Nanobody mutations against a Clostridia YlbF family regulator

Target, a YlbF family regulator from Clostridia: MRRIDELKKEIIHEILNSEEYREYRRLQSEINRTPDLKRQVDEFRMRNFELQNSENVPDMFAAMENLNKEYADMRNQDIVNRYLMTEITFCRFMRDIYKDIAEAIDIDLDFLG

Starting nanobody, numbered sequentially along the chain: QVQLQESGGGLVQAGGSLRLSCAASGRLYSNYAMGWFRQAPGKEREFVATVTLSDGTTVYADFVKGRFTLSRDNAKNMVYLQMNSLKPEDTAVYYCGAGLFDVDGKRIKYLYYWGQGTQVTVSS

The two are predicted to dock like this:
């Protein structure tokens, strides 16, 4: 086994034990235990993604407002607000790791240990 | 139930200055950003500037080029946009928004609140 393979396992272990990951997974598990809530959250996330990647939206803010109103009862629940926040926080945590690696790797690969 | 209210818009001559204010009527989550967007007639709404409430990180659109400065008043739940060296191209309705921004800090991923806008008109 190469040293880099050992370091990958160590990084994965630390990510899985991070506060960012644990909080995201905890909230995800709570949402998953309520199938109707899970369905609405998944629908909202899909429609929000599709809206933001759409072309020819004359007023994106108005479109997002209408979508928010459609899901207001779901979105105003504290657990959903926290889940969406931790989703972004964990994605930022992961991006910062990738960014540090990318910045350290000029045009040659030099894995950070 | 948070409401955002913009103020400070108006008519100004090119080269002039305006200071926009956005007040939040209630508590916002610390991971939210507050920021400014603008929309000229017949054009799409575009990003101007944002500040992340937890750490004060500020992001500006490229067209700002140091002419605008975003600041905040923690005690009053307010953000301000100081606009200097205004050009006719800056004429637009300016909207304050709050929510969860994407990791780049420029696009709103989950919008929670925004105001009704304040008109800025820059005459030549």
């Amino acid at each position: 086994m190469r040293r880099i393979d050992e370091l990958k396992k160590e990084i994965i272990h630390e990510i899985l034990n991070s506060e960012e990951y644990r909080e995201y997974r905890r909230l995800q598990s709570e949402i998953n235990r309520t199938p109707d809530l899970k369905r609405q959250v998944d629908e909202f996330r899909m429609r929000n993604f599709e809206l933001q990647n759409s072309e020819n939206v004359p007023d994106m803010f108005a479109a997002m407002e209408n979508l928010n109103k459609e899901y207001a009862d779901m979105r105003n629940q504290d657990i959903v607000n926290r889940y969406l926040m931790t989703e972004i926080t964990f994605c930022r945590f992961m991006r910062d790791i990738y960014k540090d690696i990318a910045e350290a790797i000029d045009i040659d690969l030099d894995f950070l240990g | 139930q948070v409401q955002l209210q913009e103020s400070g818009g108006g008519l100004v001559q090119a080269g002039g200055s305006l200071r926009l204010s956005c007040a939040a009527s209630g508590r916002l989550y610390s991971n939210y950003a507050m920021g400014w967007f603008r929309q000229a007639p017949g054009k799409e709404r575009e990003f101007v500037a944002t500040v992340t409430l937890s750490d004060g990180t500020t992001v500006y659109a490229d067209f700002v080029k140091g002419r605008f400065t975003l600041s905040r008043d923690n005690a009053k739940n307010m953000v301000y946009l100081q606009m200097n060296s205004l050009k006719p191209e800056d004429t637009a309705v300016y909207y304050c928004g709050a929510g969860l921004f994407d990791v780049d800090g420029k696009r709103i991923k989950y919008l929670y609140y925004w105001g009704q806008g304040t008109q800025v008109t820059v005459s030549s």

All structures here, and all reported gains and losses, come from computation rather than measurement.

1. What does Y110P do in the nanobody's CDR3? Prediction: It is harmful, and the candidate has no reliable pose. Y110 rests against target F44, N48, L84 and I88 and hydrogen-bonds to E87. Proline probably cannot fill that space, and it also constrains the backbone.

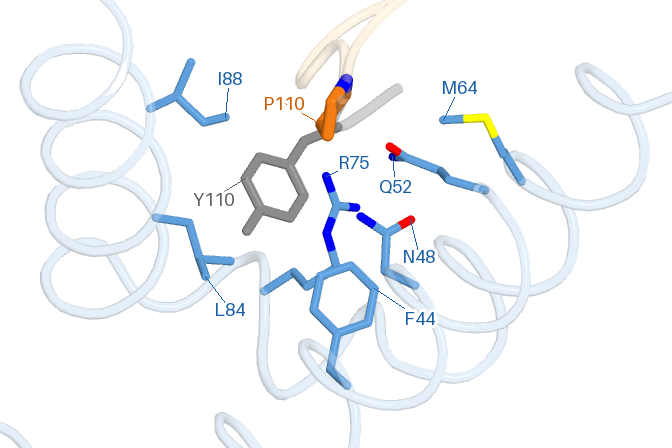
Y110P near target F44, N48, L84 and I88, with the old side chain gray, the new one orange and target residues blue. These views use one predicted model apiece and draw its polar contacts as dashes; some don't hold up in repeat predictions, and the text doesn't count them.

2. How does Y112R, also in CDR3, fare? Prediction: The mutation is helpful, giving a new running best. Tyrosine contacts target R75 and hydrogen-bonds to N81. Arginine still touches R75, despite their like charges, and hydrogen-bonds to N76 and, through its backbone, N68. These bonds may outweigh contacts lost at binder R107 and L111.

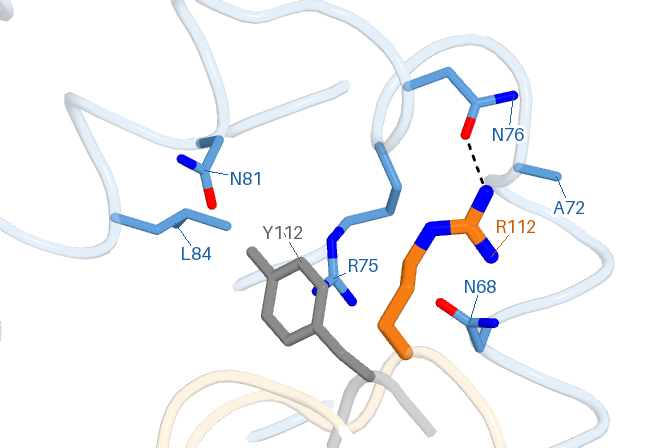
Y112R with target N68, R75, N76 and N81.

3. What happens when Y29F and N31Y in CDR1 join Y113F in CDR3? Prediction: Together they are very harmful, leaving no dependable pose. Binder Y29 hydrogen-bonds to target D78, N31 touches M85, and Y113 only grazes N76. Removing Y29's hydroxyl or enlarging N31 could matter, but neither is tested alone.

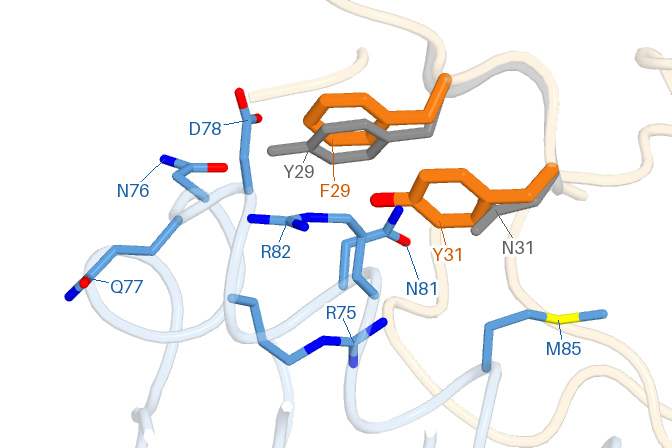
Y29F and N31Y laid onto the earlier pose, near target D78, N81 and M85.

4. What is the effect of L100N in CDR3? Prediction: It is very harmful, and the complex becomes uncertain. Leucine sits on a hydrophobic patch formed by target L84, M85 and I88, which a polar amide probably covers poorly.

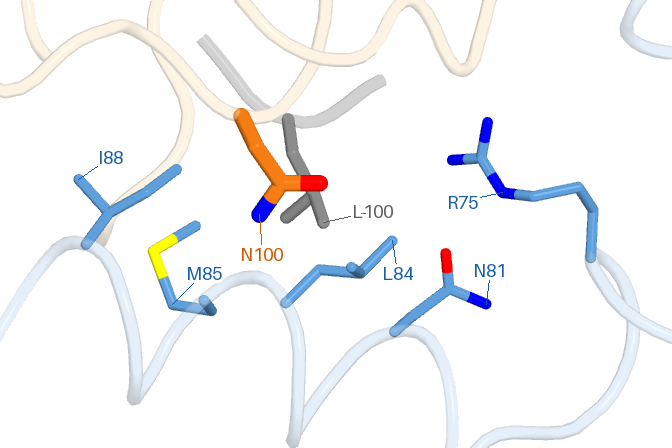
L100N beside target L84, M85 and I88.

5. What about L100R? Prediction: Arginine is very harmful too, with no trustworthy pose. It would bring a charge onto the same nonpolar patch, where shedding water is likely to be costly.

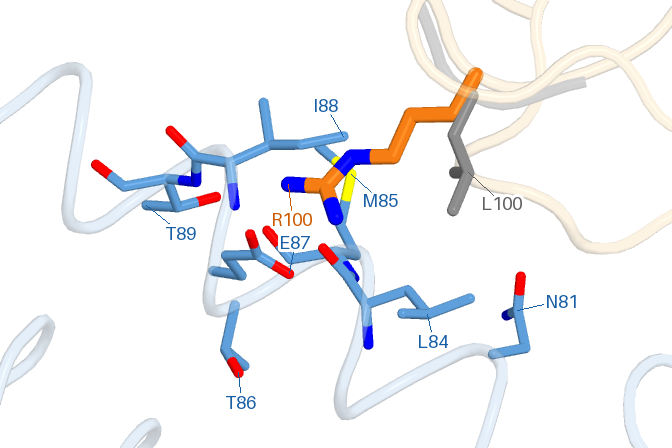
L100R laid onto the earlier pose, near target L84, M85 and I88.

6. And L100P? Prediction: This candidate loses a reliable pose, and the mutation is very harmful. Proline is nonpolar, but it probably lacks leucine's reach toward the patch and may distort the loop.

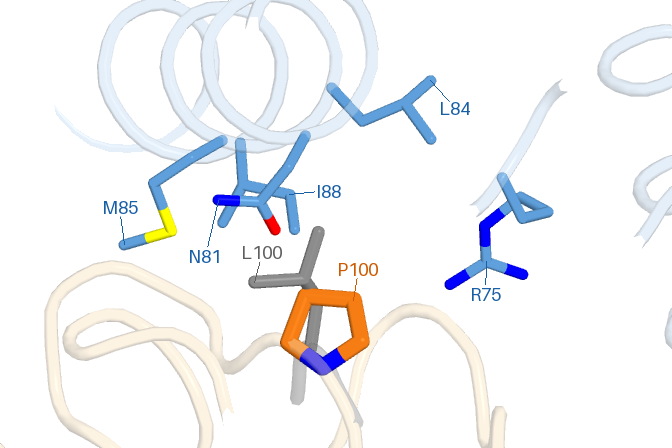
L100P laid onto the earlier pose, beside target L84, M85 and I88.

7. What follows from K109E in CDR3? Prediction: The charge reversal is very harmful, and no clear pose emerges. K109 touches target I88 and makes backbone hydrogen bonds to N48 and Q52. In the starting design it also pairs with target E87, so glutamate may be repelled there.

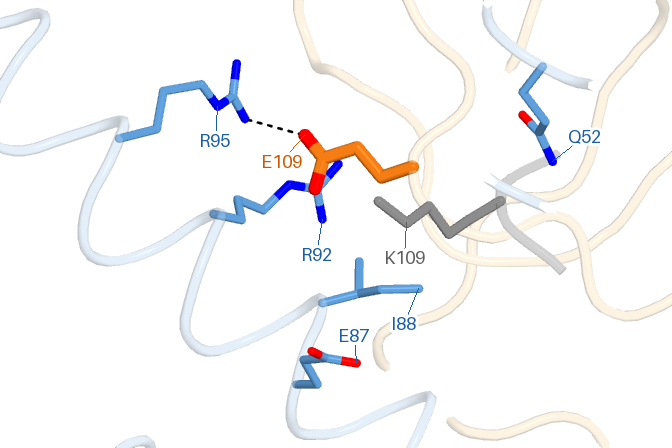
K109E near target Q52, E87 and I88.

8. How does Y110F compare with the running best? Prediction: It is very harmful, with no dependable pose. Phenylalanine keeps the ring that meets target F44, N48, L84 and I88 but lacks the hydroxyl that bonds to E87. That polar tip seems to matter, though perhaps not through this bond alone.

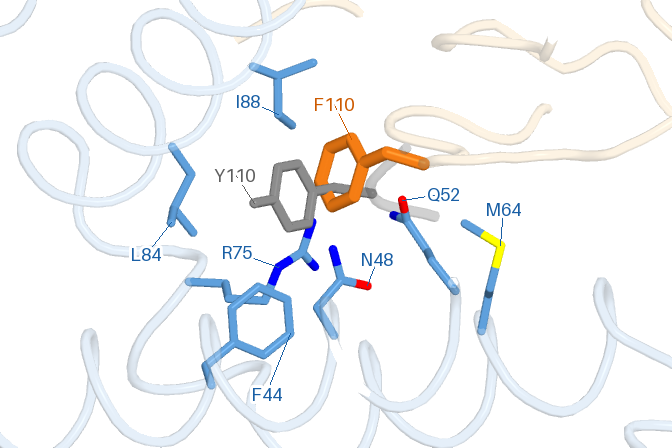
Y110F among target F44, N48, L84 and I88.

9. What does K109H do? Prediction: Histidine is harmful, although it keeps lysine's backbone bonds to target N48 and Q52 and its contact with I88. Elsewhere, binder R112 loses its backbone bond to target N68 while other contacts form. The contacts do not clearly explain the decline.

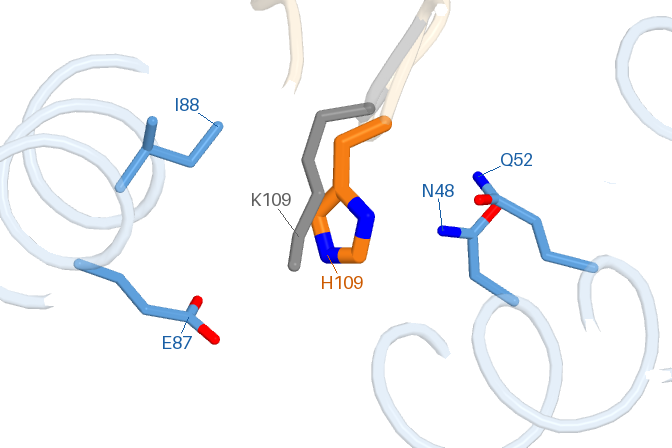
K109H with target N48, Q52, E87 and I88.

10. How do Y32Q in CDR1 and L100H and R112E in CDR3 work together? Prediction: The combination is very harmful and cannot be placed reliably. Y32 only brushes target R75 and N81, L100 covers the hydrophobic patch, and R112 bonds to N68 and N76. Losing leucine is a plausible cause, given the earlier candidates, but the effects cannot be separated.

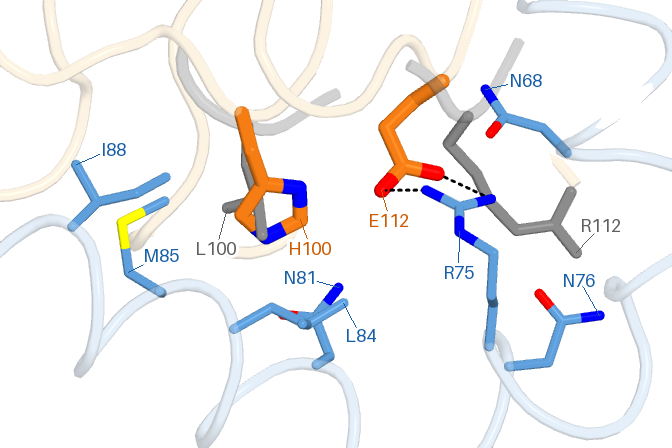
L100H and R112E near target N68, R75, N76, L84, M85 and I88.

11. What comes of L111E in CDR3? Prediction: The mutation is very harmful, leaving the pose uncertain. Leucine lies against target M64 and E65, with a backbone bond to R75. Glutamate would replace a nonpolar contact and put a negative charge near E65, both probably unfavorable.

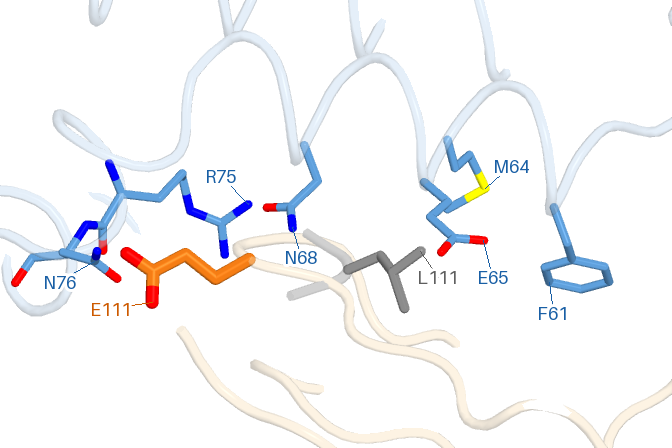
L111E laid onto the earlier pose, near target M64, E65 and R75.

12. What about Y32K in CDR1? Prediction: Lysine is very harmful, and no reliable pose remains. Y32's faint contacts with target R75 and N81 hardly explain so large an effect. Lysine may be repelled by R75, or the ring may support the nanobody's own loops.

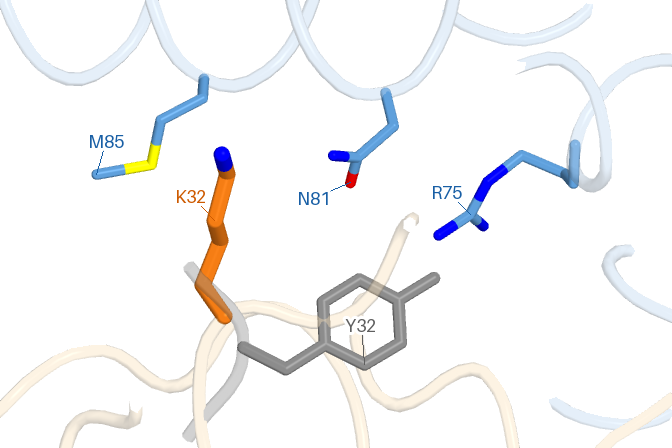
Y32K laid onto the earlier pose, near target R75, N81 and M85.

13. How does V103F in CDR3 change things? Prediction: It is helpful and is carried forward. Valine touches target R92 and R95, whereas phenylalanine rests on R92 alone. Binder D102 and D104 both gain salt bridges to R95. The ring may suit arginine's long side chain while letting these aspartates settle against R95, offsetting contacts lost at binder L100 and I108.

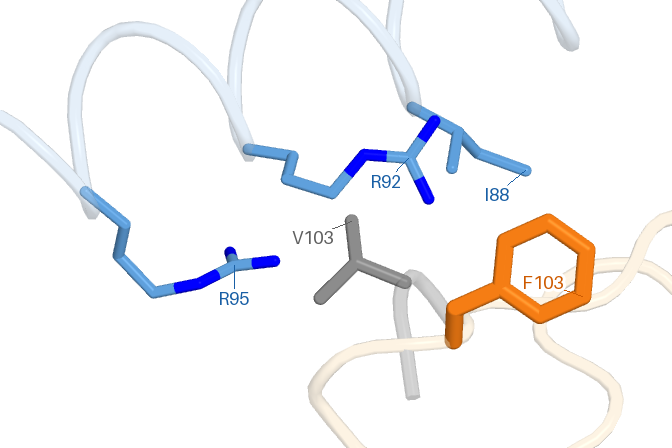
V103F with target I88, R92 and R95.

14. What is the effect of I108F in CDR3? Prediction: This mutation is helpful and joins the running best. Isoleucine only skims target Q52 and M64, while F108 makes a backbone bond to Q52. Binder W114 gains contact with target M64, and binder L111 loses its backbone bond to R75. The ring itself shows no target contact, so the benefit may be indirect.

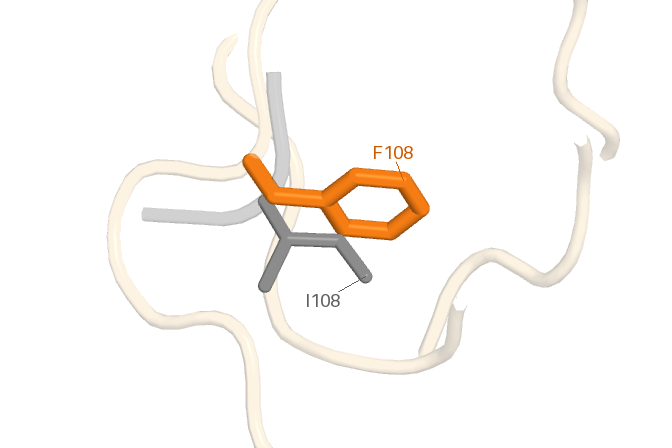
I108F, with no target residue close enough to be drawn.

15. What happens with G105L, K109L and R112Y together in CDR3? Prediction: The set is very helpful, and all three are kept. L105 touches target R95, where glycine had no steady contact. L109 gives up the salt bridge that lysine makes with target E87 in the running best, but retains the contacts with N48, Q52 and I88. The restored Y112 trades arginine's bonds to target N68 and N76 for packing against F44 and R75, removing a like-charge pairing. Binder Y110 loses its bond to E87, so that bond is not always needed. Better nonpolar packing may explain the gain, but no single mutation can be credited.

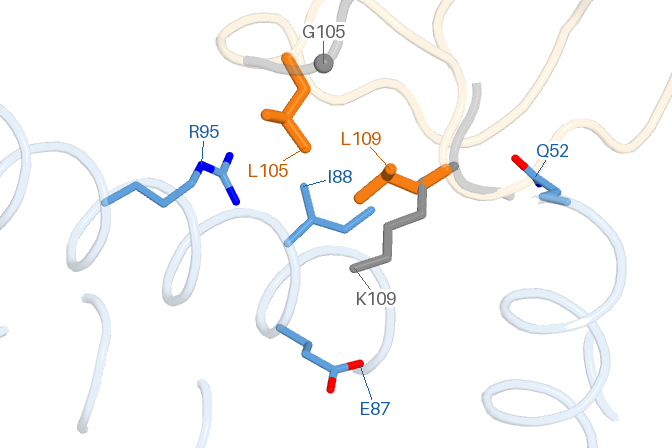
K109L and G105L with target Q52, E87, I88 and R95.

16. How does L111Q fare? Prediction: Glutamine is very harmful. Leucine touches target M64 and makes a backbone bond to N68, whereas glutamine contacts R75 and hydrogen-bonds to R75 and N76. Binder Y29 loses its hold on target N76, and binder F37 leaves F61. Together with L111E, this suggests that polar groups cannot replace the nonpolar contact here.

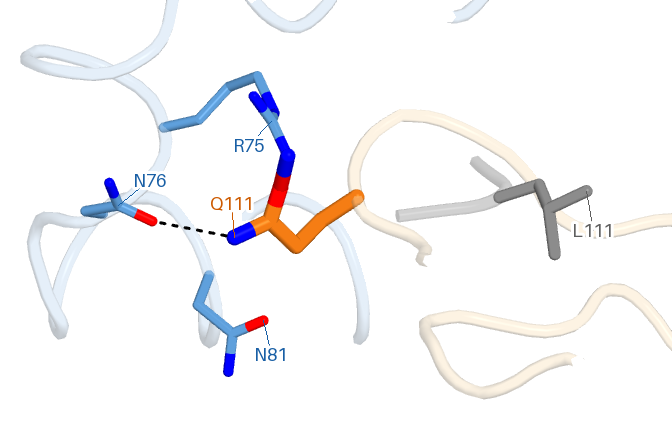
L111Q near target R75, N76 and N81, with the old binder laid onto the new pose.

17. What does D102G in CDR3 do? Prediction: It is very harmful, and the candidate lacks a dependable pose. Aspartate touches target I88 and forms a salt bridge with R95. Glycine can supply neither side-chain contact and may loosen the loop.

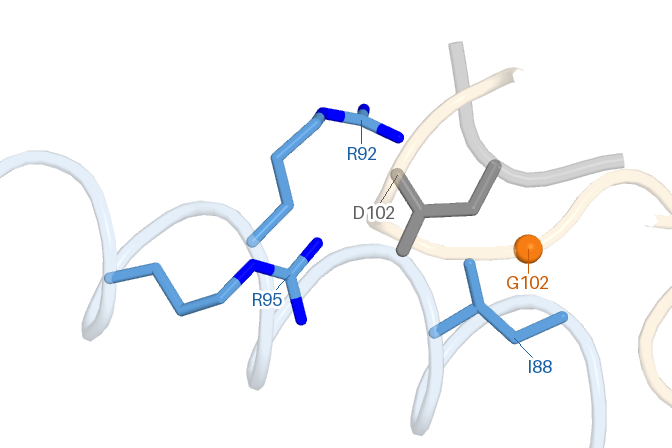
D102G laid onto the earlier pose, near target I88, R92 and R95.

The best design overall is candidate 15, which is predicted to be far better than the start. It carries V103F, G105L, I108F and K109L, with position 112 back to tyrosine.

Final nanobody: QVQLQESGGGLVQAGGSLRLSCAASGRLYSNYAMGWFRQAPGKEREFVATVTLSDGTTVYADFVKGRFTLSRDNAKNMVYLQMNSLKPEDTAVYYCGAGLFDFDLKRFLYLYYWGQGTQVTVSS

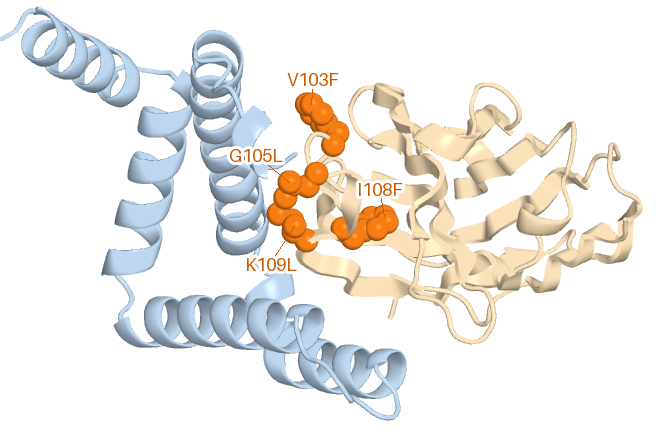
The final complex, with the target pale blue, the nanobody pale orange and side chains that differ from the start as orange spheres.

What does this target want from a binder? The predictions favor a CDR3 that covers its nonpolar surfaces: binder L100 on target L84, M85 and I88, binder Y110 on F44, N48, L84 and I88, and binder L111 on M64. Near target R92 and R95, they favor an aromatic ring at binder position 103 and an acidic side chain at 102, with D104 also pairing with R95. Phenylalanine is preferred to isoleucine at 108, while L105, L109 and Y112 are supported only as a set. Around this core, binder Y29 and N31 hydrogen-bond to target D78 and N81, and framework F37, R45, Y95 and W114 gather on target F61.

The predictions argue against polar or charged replacements at binder positions 100 and 111, proline at 100 or 110, and removing Y110's hydroxyl. They also disfavor glutamate or histidine at 109, glycine at 102, and lysine at 32, even though Y32 has little direct contact with the target.